# Substitutions in a minibinder against a Streptomyces barstar domain protein

The target was a barstar (barnase inhibitor) domain-containing protein from Streptomyces.

Target sequence: MPKKTPPTELVVDLRGRSFDTLDEFWDAVAGPLGLPEGFGRNPDALRDTLQAGGVSEVVDSYDVIVVHADKRGIFASRDHETRALRTAFAGRRSQLLAHPLS

Starting binder sequence: MSSDEELDEAARELARSLGPDEEEVRRVLKNFRQLRRYFRRKLREAEERGISFREFIYDTFEHFFGGNPEARRVIDALLENYSAEEIEEVLMA

Backbone model:
């Protein structure tokens, strides 16, 4: 009888940090997400990495990827580039959660 | 020859044409090879659509590594000096 297990999660917790540029965010997640060196910082490529797989063994070893950030800096913004980044995480295998500062 | 040995030999050969930075070339090749499962999957799709191997490699490179000129020089040299079969051994084995 196959063993039923709960989905495994990779949690990348960035709360307590402020990201004023997208480059700062990319710098923070490249290691934890196992992105190859020189990864082009393209939200569409990130979406493929998170959802389709075959790019990062770190990501591929988990069922779900969850990134936690504070709702400040870029994550308090609705600009075009921040929305593209949030869209990359918005899929079956991943979430980006921007937590309000209370 | 193991896939690691194929990659090491490619790094040495390409470094001779690109300059003395063999370790940087090896790093770039390892980064491309990290995508080998994605490459193999997408190569089959590209072949079904009649997309050339060269076009497929450049399209995939631009998707994941666009804006990195050192990586571009390495992929250019790889495509200029190696057959498709050799590139598959280095990157996709």
């Amino acid at each position: 009888m196959p063993k039923k297990t709960p989905p495994t999660e990779l949690v990348v917790d960035l709360r307590g940090r402020s990201f004023d540029t997208l480059d700062e965010f990319w710098d923070a997640v490249a290691g934890p997400l196992g992105l190859p060196e020189g990864f082009g910082r393209n939200p569409d490529a990130l979406r493929d990495t998170l959802q389709a797989g075959g790019v990062s063994e770190v990501v591929d070893s988990y069922d779900v990827i969850v990134v936690h950030a504070d709702k400040r800096g870029i994550f308090a913004s609705r600009d075009h580039e921040t929305r593209a980044l949030r869209t990359a995480f918005a899929g079956r295998r991943s979430q980006l959660l921007a937590h309000p500062l209370s | 020859m193991s896939s690691d040995e194929e990659l090491d030999e490619a790094a040495r050969e390409l470094a001779r044409s690109l300059g003395p930075d063999e370790e940087e070339v090896r790093r770039v090749l390892k980064n491309f090879r990290q995508l080998r499962r994605y490459f193999r999957r997408k190569l089959r799709e590209a072949e079904e659509r009649g997309i050339s191997f060269r076009e497929f490699i450049y399209d995939t490179f631009e998707h994941f590594f666009g804006g990195n000129p050192e990586a571009r020089r390495v992929i250019d040299a790889l495509l200029e000096n190696y057959s498709a079969e050799e590139i598959e051994e280095v990157l996709m084995a």

All structures and binding outcomes described here were predicted by computation, and none was measured.

## L to K at position 35, R to N at position 41

Introduced into the starting binder, the initial reference, L to K at position 35 and R to N at position 41 produced a large loss in predicted binding. On the binder's second helix, L35 had rested against target V55, and R41 had hydrogen-bonded to the backbone of target G53. The variant could not be placed reliably and was dropped. A charge beside valine or an asparagine too short to reach could each have been responsible.

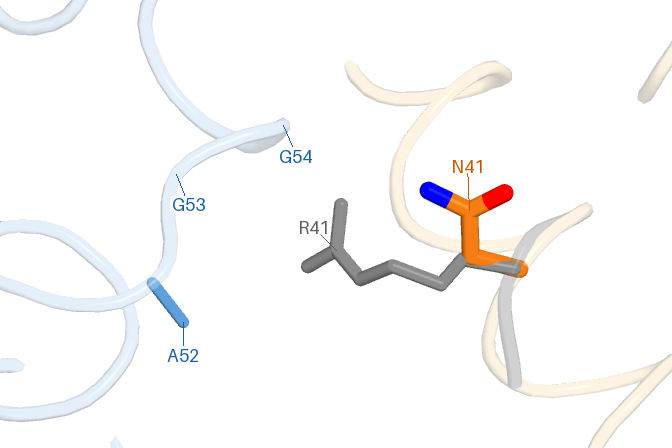
R to N at position 41, overlaid on the reference pose near target A52, G53 and G54, with the old side chain gray, the new one orange and target residues blue. These views use one predicted model apiece and draw its polar contacts as dashes; the text follows the consensus of the predictions, so the two can differ.

## Q to M at position 34, R to Q at position 41

Predicted binding after Q to M at position 34 and R to Q at position 41 was weaker. Binder Q34 had touched target P36 and hydrogen-bonded to the backbone of target G34 and V55. Methionine, lacking an amide, kept only the proline contact, while binder Q41 merely grazed target A52, G53 and G54. Lost hydrogen bonds at either position may explain the decline. The reference stood.

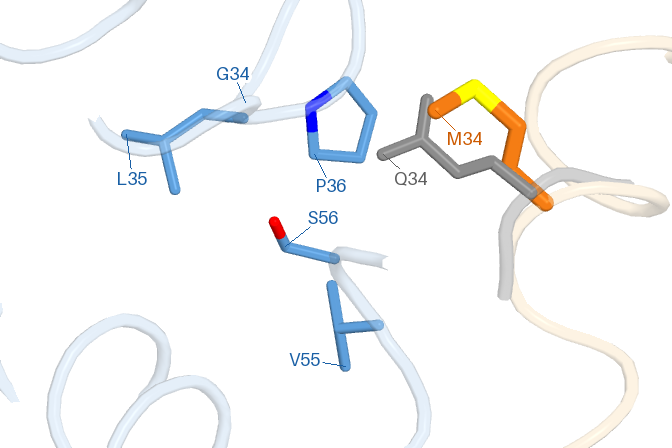
Q to M at position 34, beside target G34, P36 and V55.

## N to D at position 31

N to D at position 31 likely made the binder tighter than the reference, according to the prediction. Binder N31, on the second helix, had contacted target E37 and hydrogen-bonded to its backbone. Aspartate kept both interactions, added a hydrogen bond to the backbone of target G38 and met target P36. Binder Y38 also gained contact with target D48. A carboxylate accepts hydrogen bonds well from backbone NH groups, which may have outweighed the nearby glutamate's like charge. This variant became the reference.

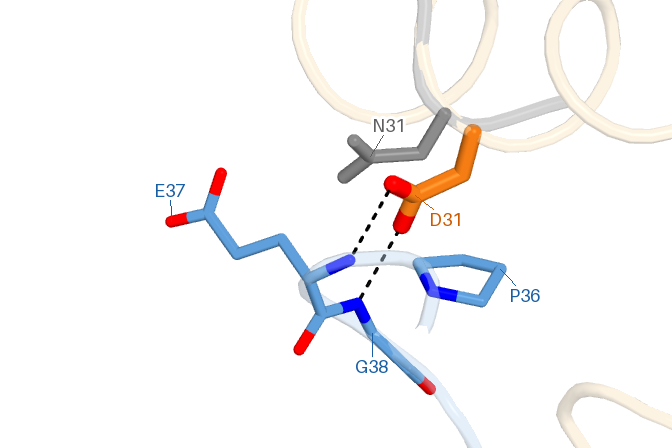
N to D at position 31, with target P36, E37 and G38.

## R to K at position 37

With R to K at position 37, the modelled association seemed to hold. Binder R37, on the second helix, had lain against target G54 and formed a salt bridge with target D60. Lysine kept only the glycine contact, suggesting that the bridge contributed little. The substitution was not carried forward.

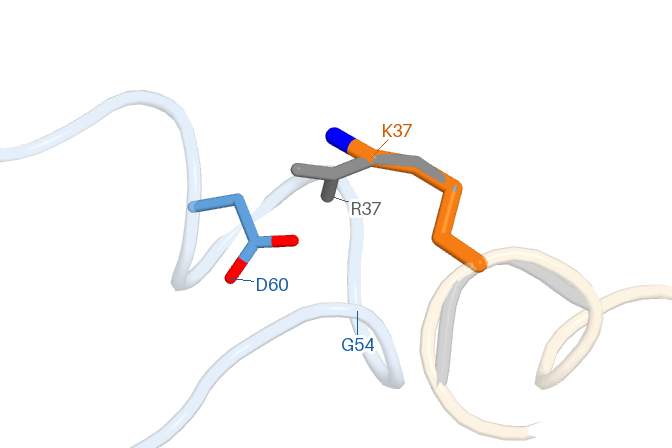
R to K at position 37, near target G54 and D60.

## Q to L at position 34

Placed in the reference, Q to L at position 34 produced a large loss in computed binding. Leucine still touched target P36 but could not hydrogen-bond to the backbone of target G34 and V55, and binder D31 now sat close to the like charge of target E37. Made alone, this substitution pointed to the glutamine amide as an anchor. Q34 stayed.

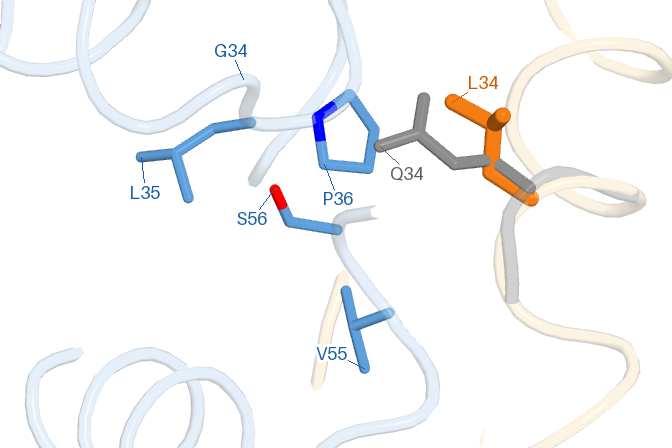
Q to L at position 34, with target G34, P36 and V55.

## L to W at position 35, F to M at position 64

After L to W at position 35 and F to M at position 64, predicted binding was far weaker. Binder F64, on the third helix, had nestled among target F39, A45 and V55, with a main-chain hydrogen bond to target G40. Binder L35 had shared that valine. No dependable complex emerged, so crowding by tryptophan could not be distinguished from loss of the phenyl ring. Neither substitution was kept.

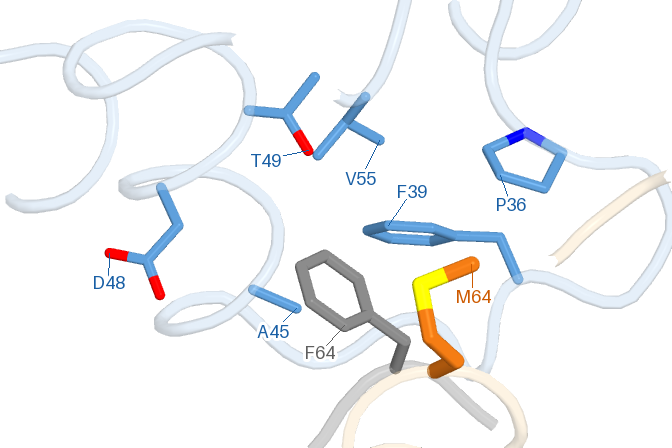
F to M at position 64, overlaid on the reference pose among target F39, A45 and V55.

## L to I at position 35, F to M at position 39

L to I at position 35 with F to M at position 39 was predicted to make a tighter binder. Isoleucine met target V55 as leucine had, and binder position 39, also on the second helix, made no lasting target contact with either side chain. The contacts did not explain the gain or show which substitution mattered. Both entered the reference.

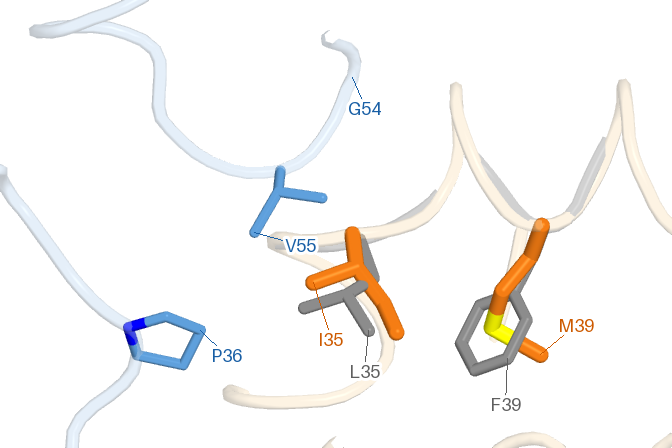
L to I at position 35 and F to M at position 39, with target P36, G54 and V55.

## D to A at position 31, H to R at position 63

With D to A at position 31 and H to R at position 63, the modelled association seemed to deteriorate. Alanine gave up the hydrogen bonds to the backbone of target E37 and G38. Binder H63, on the third helix, had contacted target D44 and A45 and hydrogen-bonded to target D48. Arginine formed a salt bridge with that D48, but lost the D44 contact and approached the positive charge of target R47. Either the missing bonds or repulsion could have outweighed the bridge, and the variant was set aside.

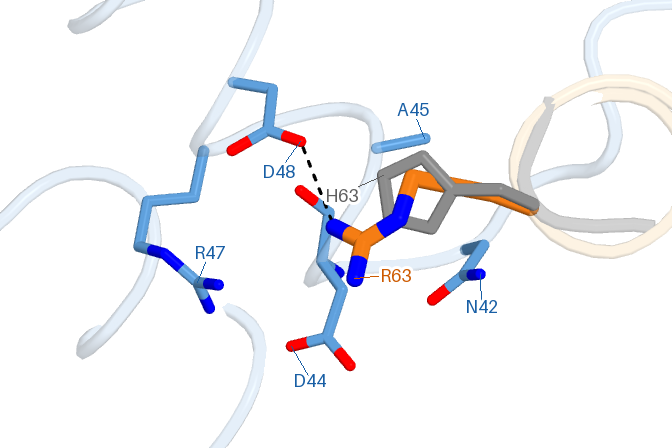
H to R at position 63, near target D44, A45, R47 and D48.

## Q to N at position 34, F to V at position 65

Introduced together, Q to N at position 34 and F to V at position 65 produced a large loss in expected binding. Binder F65, on the third helix, had covered target P36, G38 and F39. The variant's placement was too uncertain to assign contacts. Valine may have covered too little of this loop, or the shorter amide may have missed the backbone that glutamine reached. The reference was unchanged.

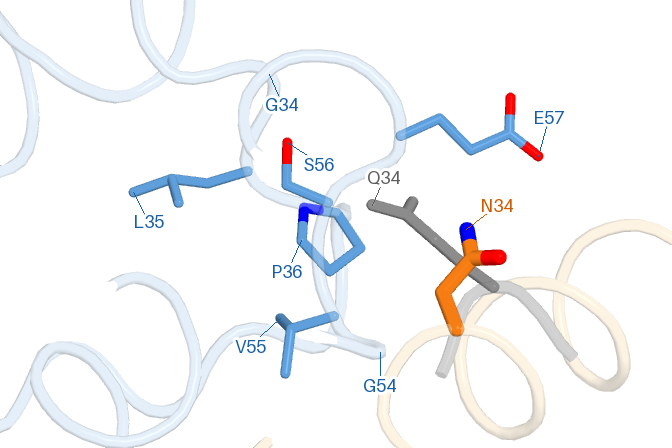
Q to N at position 34, with target G34, P36 and V55.

## I to T at position 35, F to Y at position 65

Computed binding after I to T at position 35 and F to Y at position 65 was much weaker. Threonine still met target V55, and tyrosine kept target G38 and F39 but lost P36. Each substitution brought a hydroxyl to a largely nonpolar contact, so the cost of shedding water may explain a drop larger than the contact changes suggested. Both were discarded.

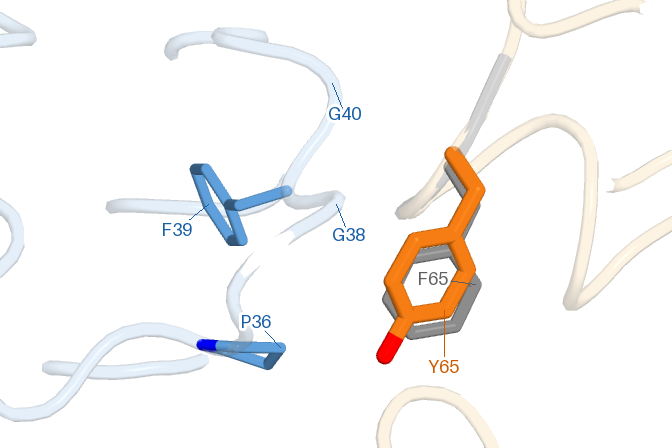
F to Y at position 65, beside target P36, G38 and F39.

## R to K at position 44, H to F at position 63

R to K at position 44 and H to F at position 63 likely left the modelled binder neither tighter nor looser. Binder position 44, on the second helix, had no persistent target contact before or after. Phenylalanine preserved the main-chain hydrogen bond to target N42 and lay against target D44, A45 and D48, so ring packing may have offset the lost bond to D48. The reference remained.

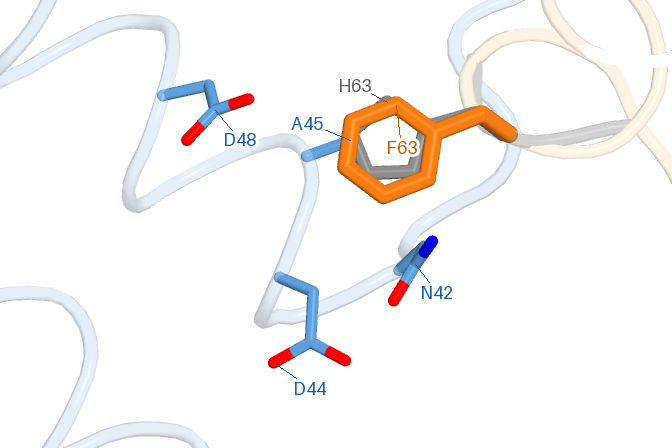
H to F at position 63, with target N42, D44, A45 and D48.

## Q to Y at position 34, I to L at position 35

With Q to Y at position 34 and I to L at position 35, the predicted association seemed to deteriorate sharply. No trustworthy arrangement of the complex was found. Leucine had sat against target V55 in earlier references, so suspicion fell on the bulky ring replacing glutamine's backbone-binding amide, although that substitution was not isolated. The variant was dropped.

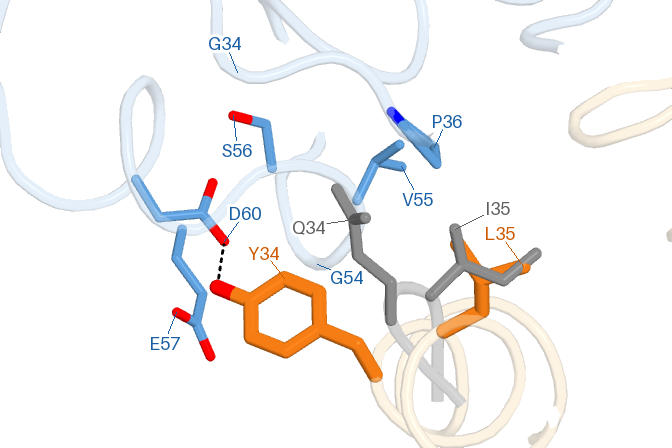
Q to Y at position 34 and I to L at position 35, with target G34, P36 and V55.

## P to M at position 20, R to L at position 37

Introduced into the reference, P to M at position 20 and R to L at position 37 produced a gain in predicted binding. Position 20 lay in a binder loop and did not steadily engage the target in either form. Leucine stayed against target G54 while giving up the salt bridge to target D60, again suggesting that the bridge was dispensable. Nonpolar packing or an altered loop might have helped, but the contacts did not settle it. The variant became the reference.

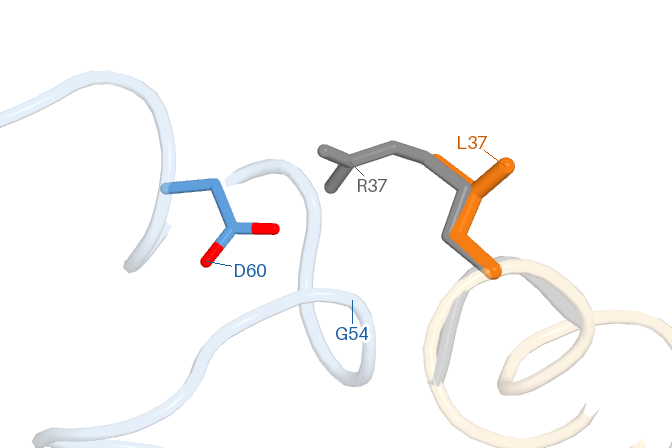
R to L at position 37, near target G54 and D60.

## R to L at position 27, F to Q at position 64

Expected binding after R to L at position 27 and F to Q at position 64 was far weaker. Binder R27, on the second helix, had leaned on target E37, but the variant gave no reliable pose for comparison. Polar glutamine plausibly suited the nonpolar patch of target F39, A45 and V55 poorly, though losing arginine may also have mattered. Neither substitution was retained.

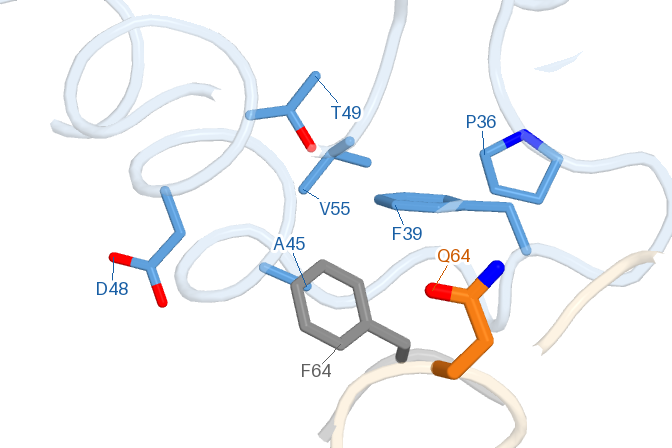
F to Q at position 64, overlaid on the reference pose among target F39, A45 and V55.

## Q to F at position 34, A to V at position 77

Q to F at position 34 with A to V at position 77 was predicted to make a much looser binder. Phenylalanine touched target P36, F39 and V55 but lacked glutamine's hydrogen bonds. Binder R27 lost target E37, and binder D31 lost both target P36 and its bond to the E37 backbone, suggesting that the ring disturbed its neighbours. Position 77, on the binder's fourth helix, never held a steady target contact, though an indirect effect remained possible. The reference stood.

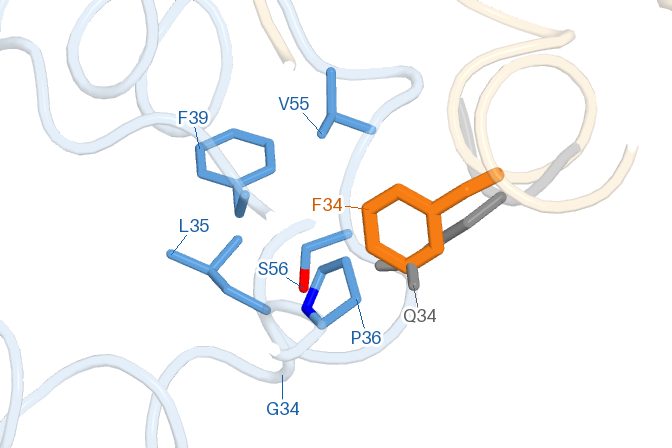
Q to F at position 34, beside target G34, P36, F39 and V55.

## R to K at position 27

With R to K at position 27, the computed association seemed to hold. Lysine kept the contact with target E37 and added a salt bridge to it. The bridge brought no evident benefit, perhaps because water competes for surface charges. R27 stayed.

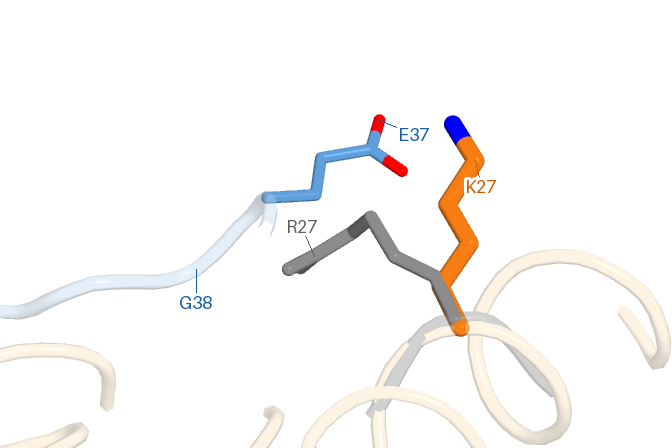
R to K at position 27, near target E37 and G38.

## Y to H at position 38

Placed in the reference, Y to H at position 38 produced no net change in predicted binding. At this second-helix position, histidine kept the main-chain hydrogen bond with target G54 and the packing against target G54 and V55. Tyrosine's packing and hydrogen bond with target D48 disappeared, as did the bond from binder R41 to the backbone of target A52, apparently at little cost. Y38 was retained.

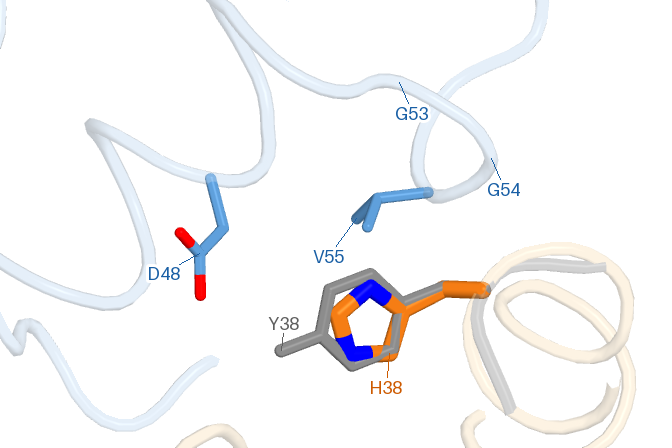
Y to H at position 38, with target D48, G54 and V55.

## The resulting design and what the predictions favored

The best design carried P to M at position 20, N to D at position 31, L to I at position 35, R to L at position 37 and F to M at position 39. It was predicted to bind far better than the start, and its interface was modelled with confidence.

Final binder sequence: MSSDEELDEAARELARSLGMDEEEVRRVLKDFRQIRLYMRRKLREAEERGISFREFIYDTFEHFFGGNPEARRVIDALLENYSAEEIEEVLMA

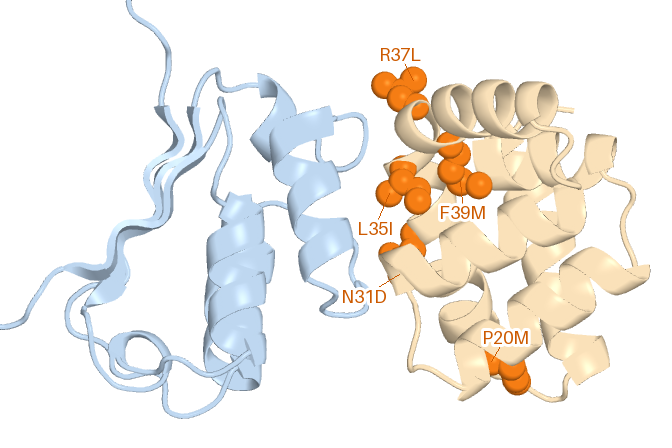
The whole final complex, with the target pale blue, the binder pale orange and side chains that differ from the start as orange spheres.

The predictions favored hydrogen bonds to the target's loop backbone: from glutamine at binder position 34 to target G34 and V55, and from aspartate at position 31 to target E37 and G38. Alongside these they favored nonpolar packing, with binder I35 against target V55, binder F64 among target F39, A45 and V55, and binder F65 over target P36, G38 and F39. The evidence for these nonpolar residues, and for a long donor such as binder R41 reaching the backbone of target A52 and G53, came only from paired substitutions.

Other binder positions were more permissive, accepting arginine or lysine at 27, leucine or a long basic residue at 37, tyrosine or histidine at 38, and histidine or phenylalanine at 63. Salt bridges offered no clear predicted advantage. The predictions argued most directly against replacing binder Q34 and, less certainly, against polar or very bulky residues at 35, shorter ones at 41, and anything tried in place of the phenylalanines at 64 and 65.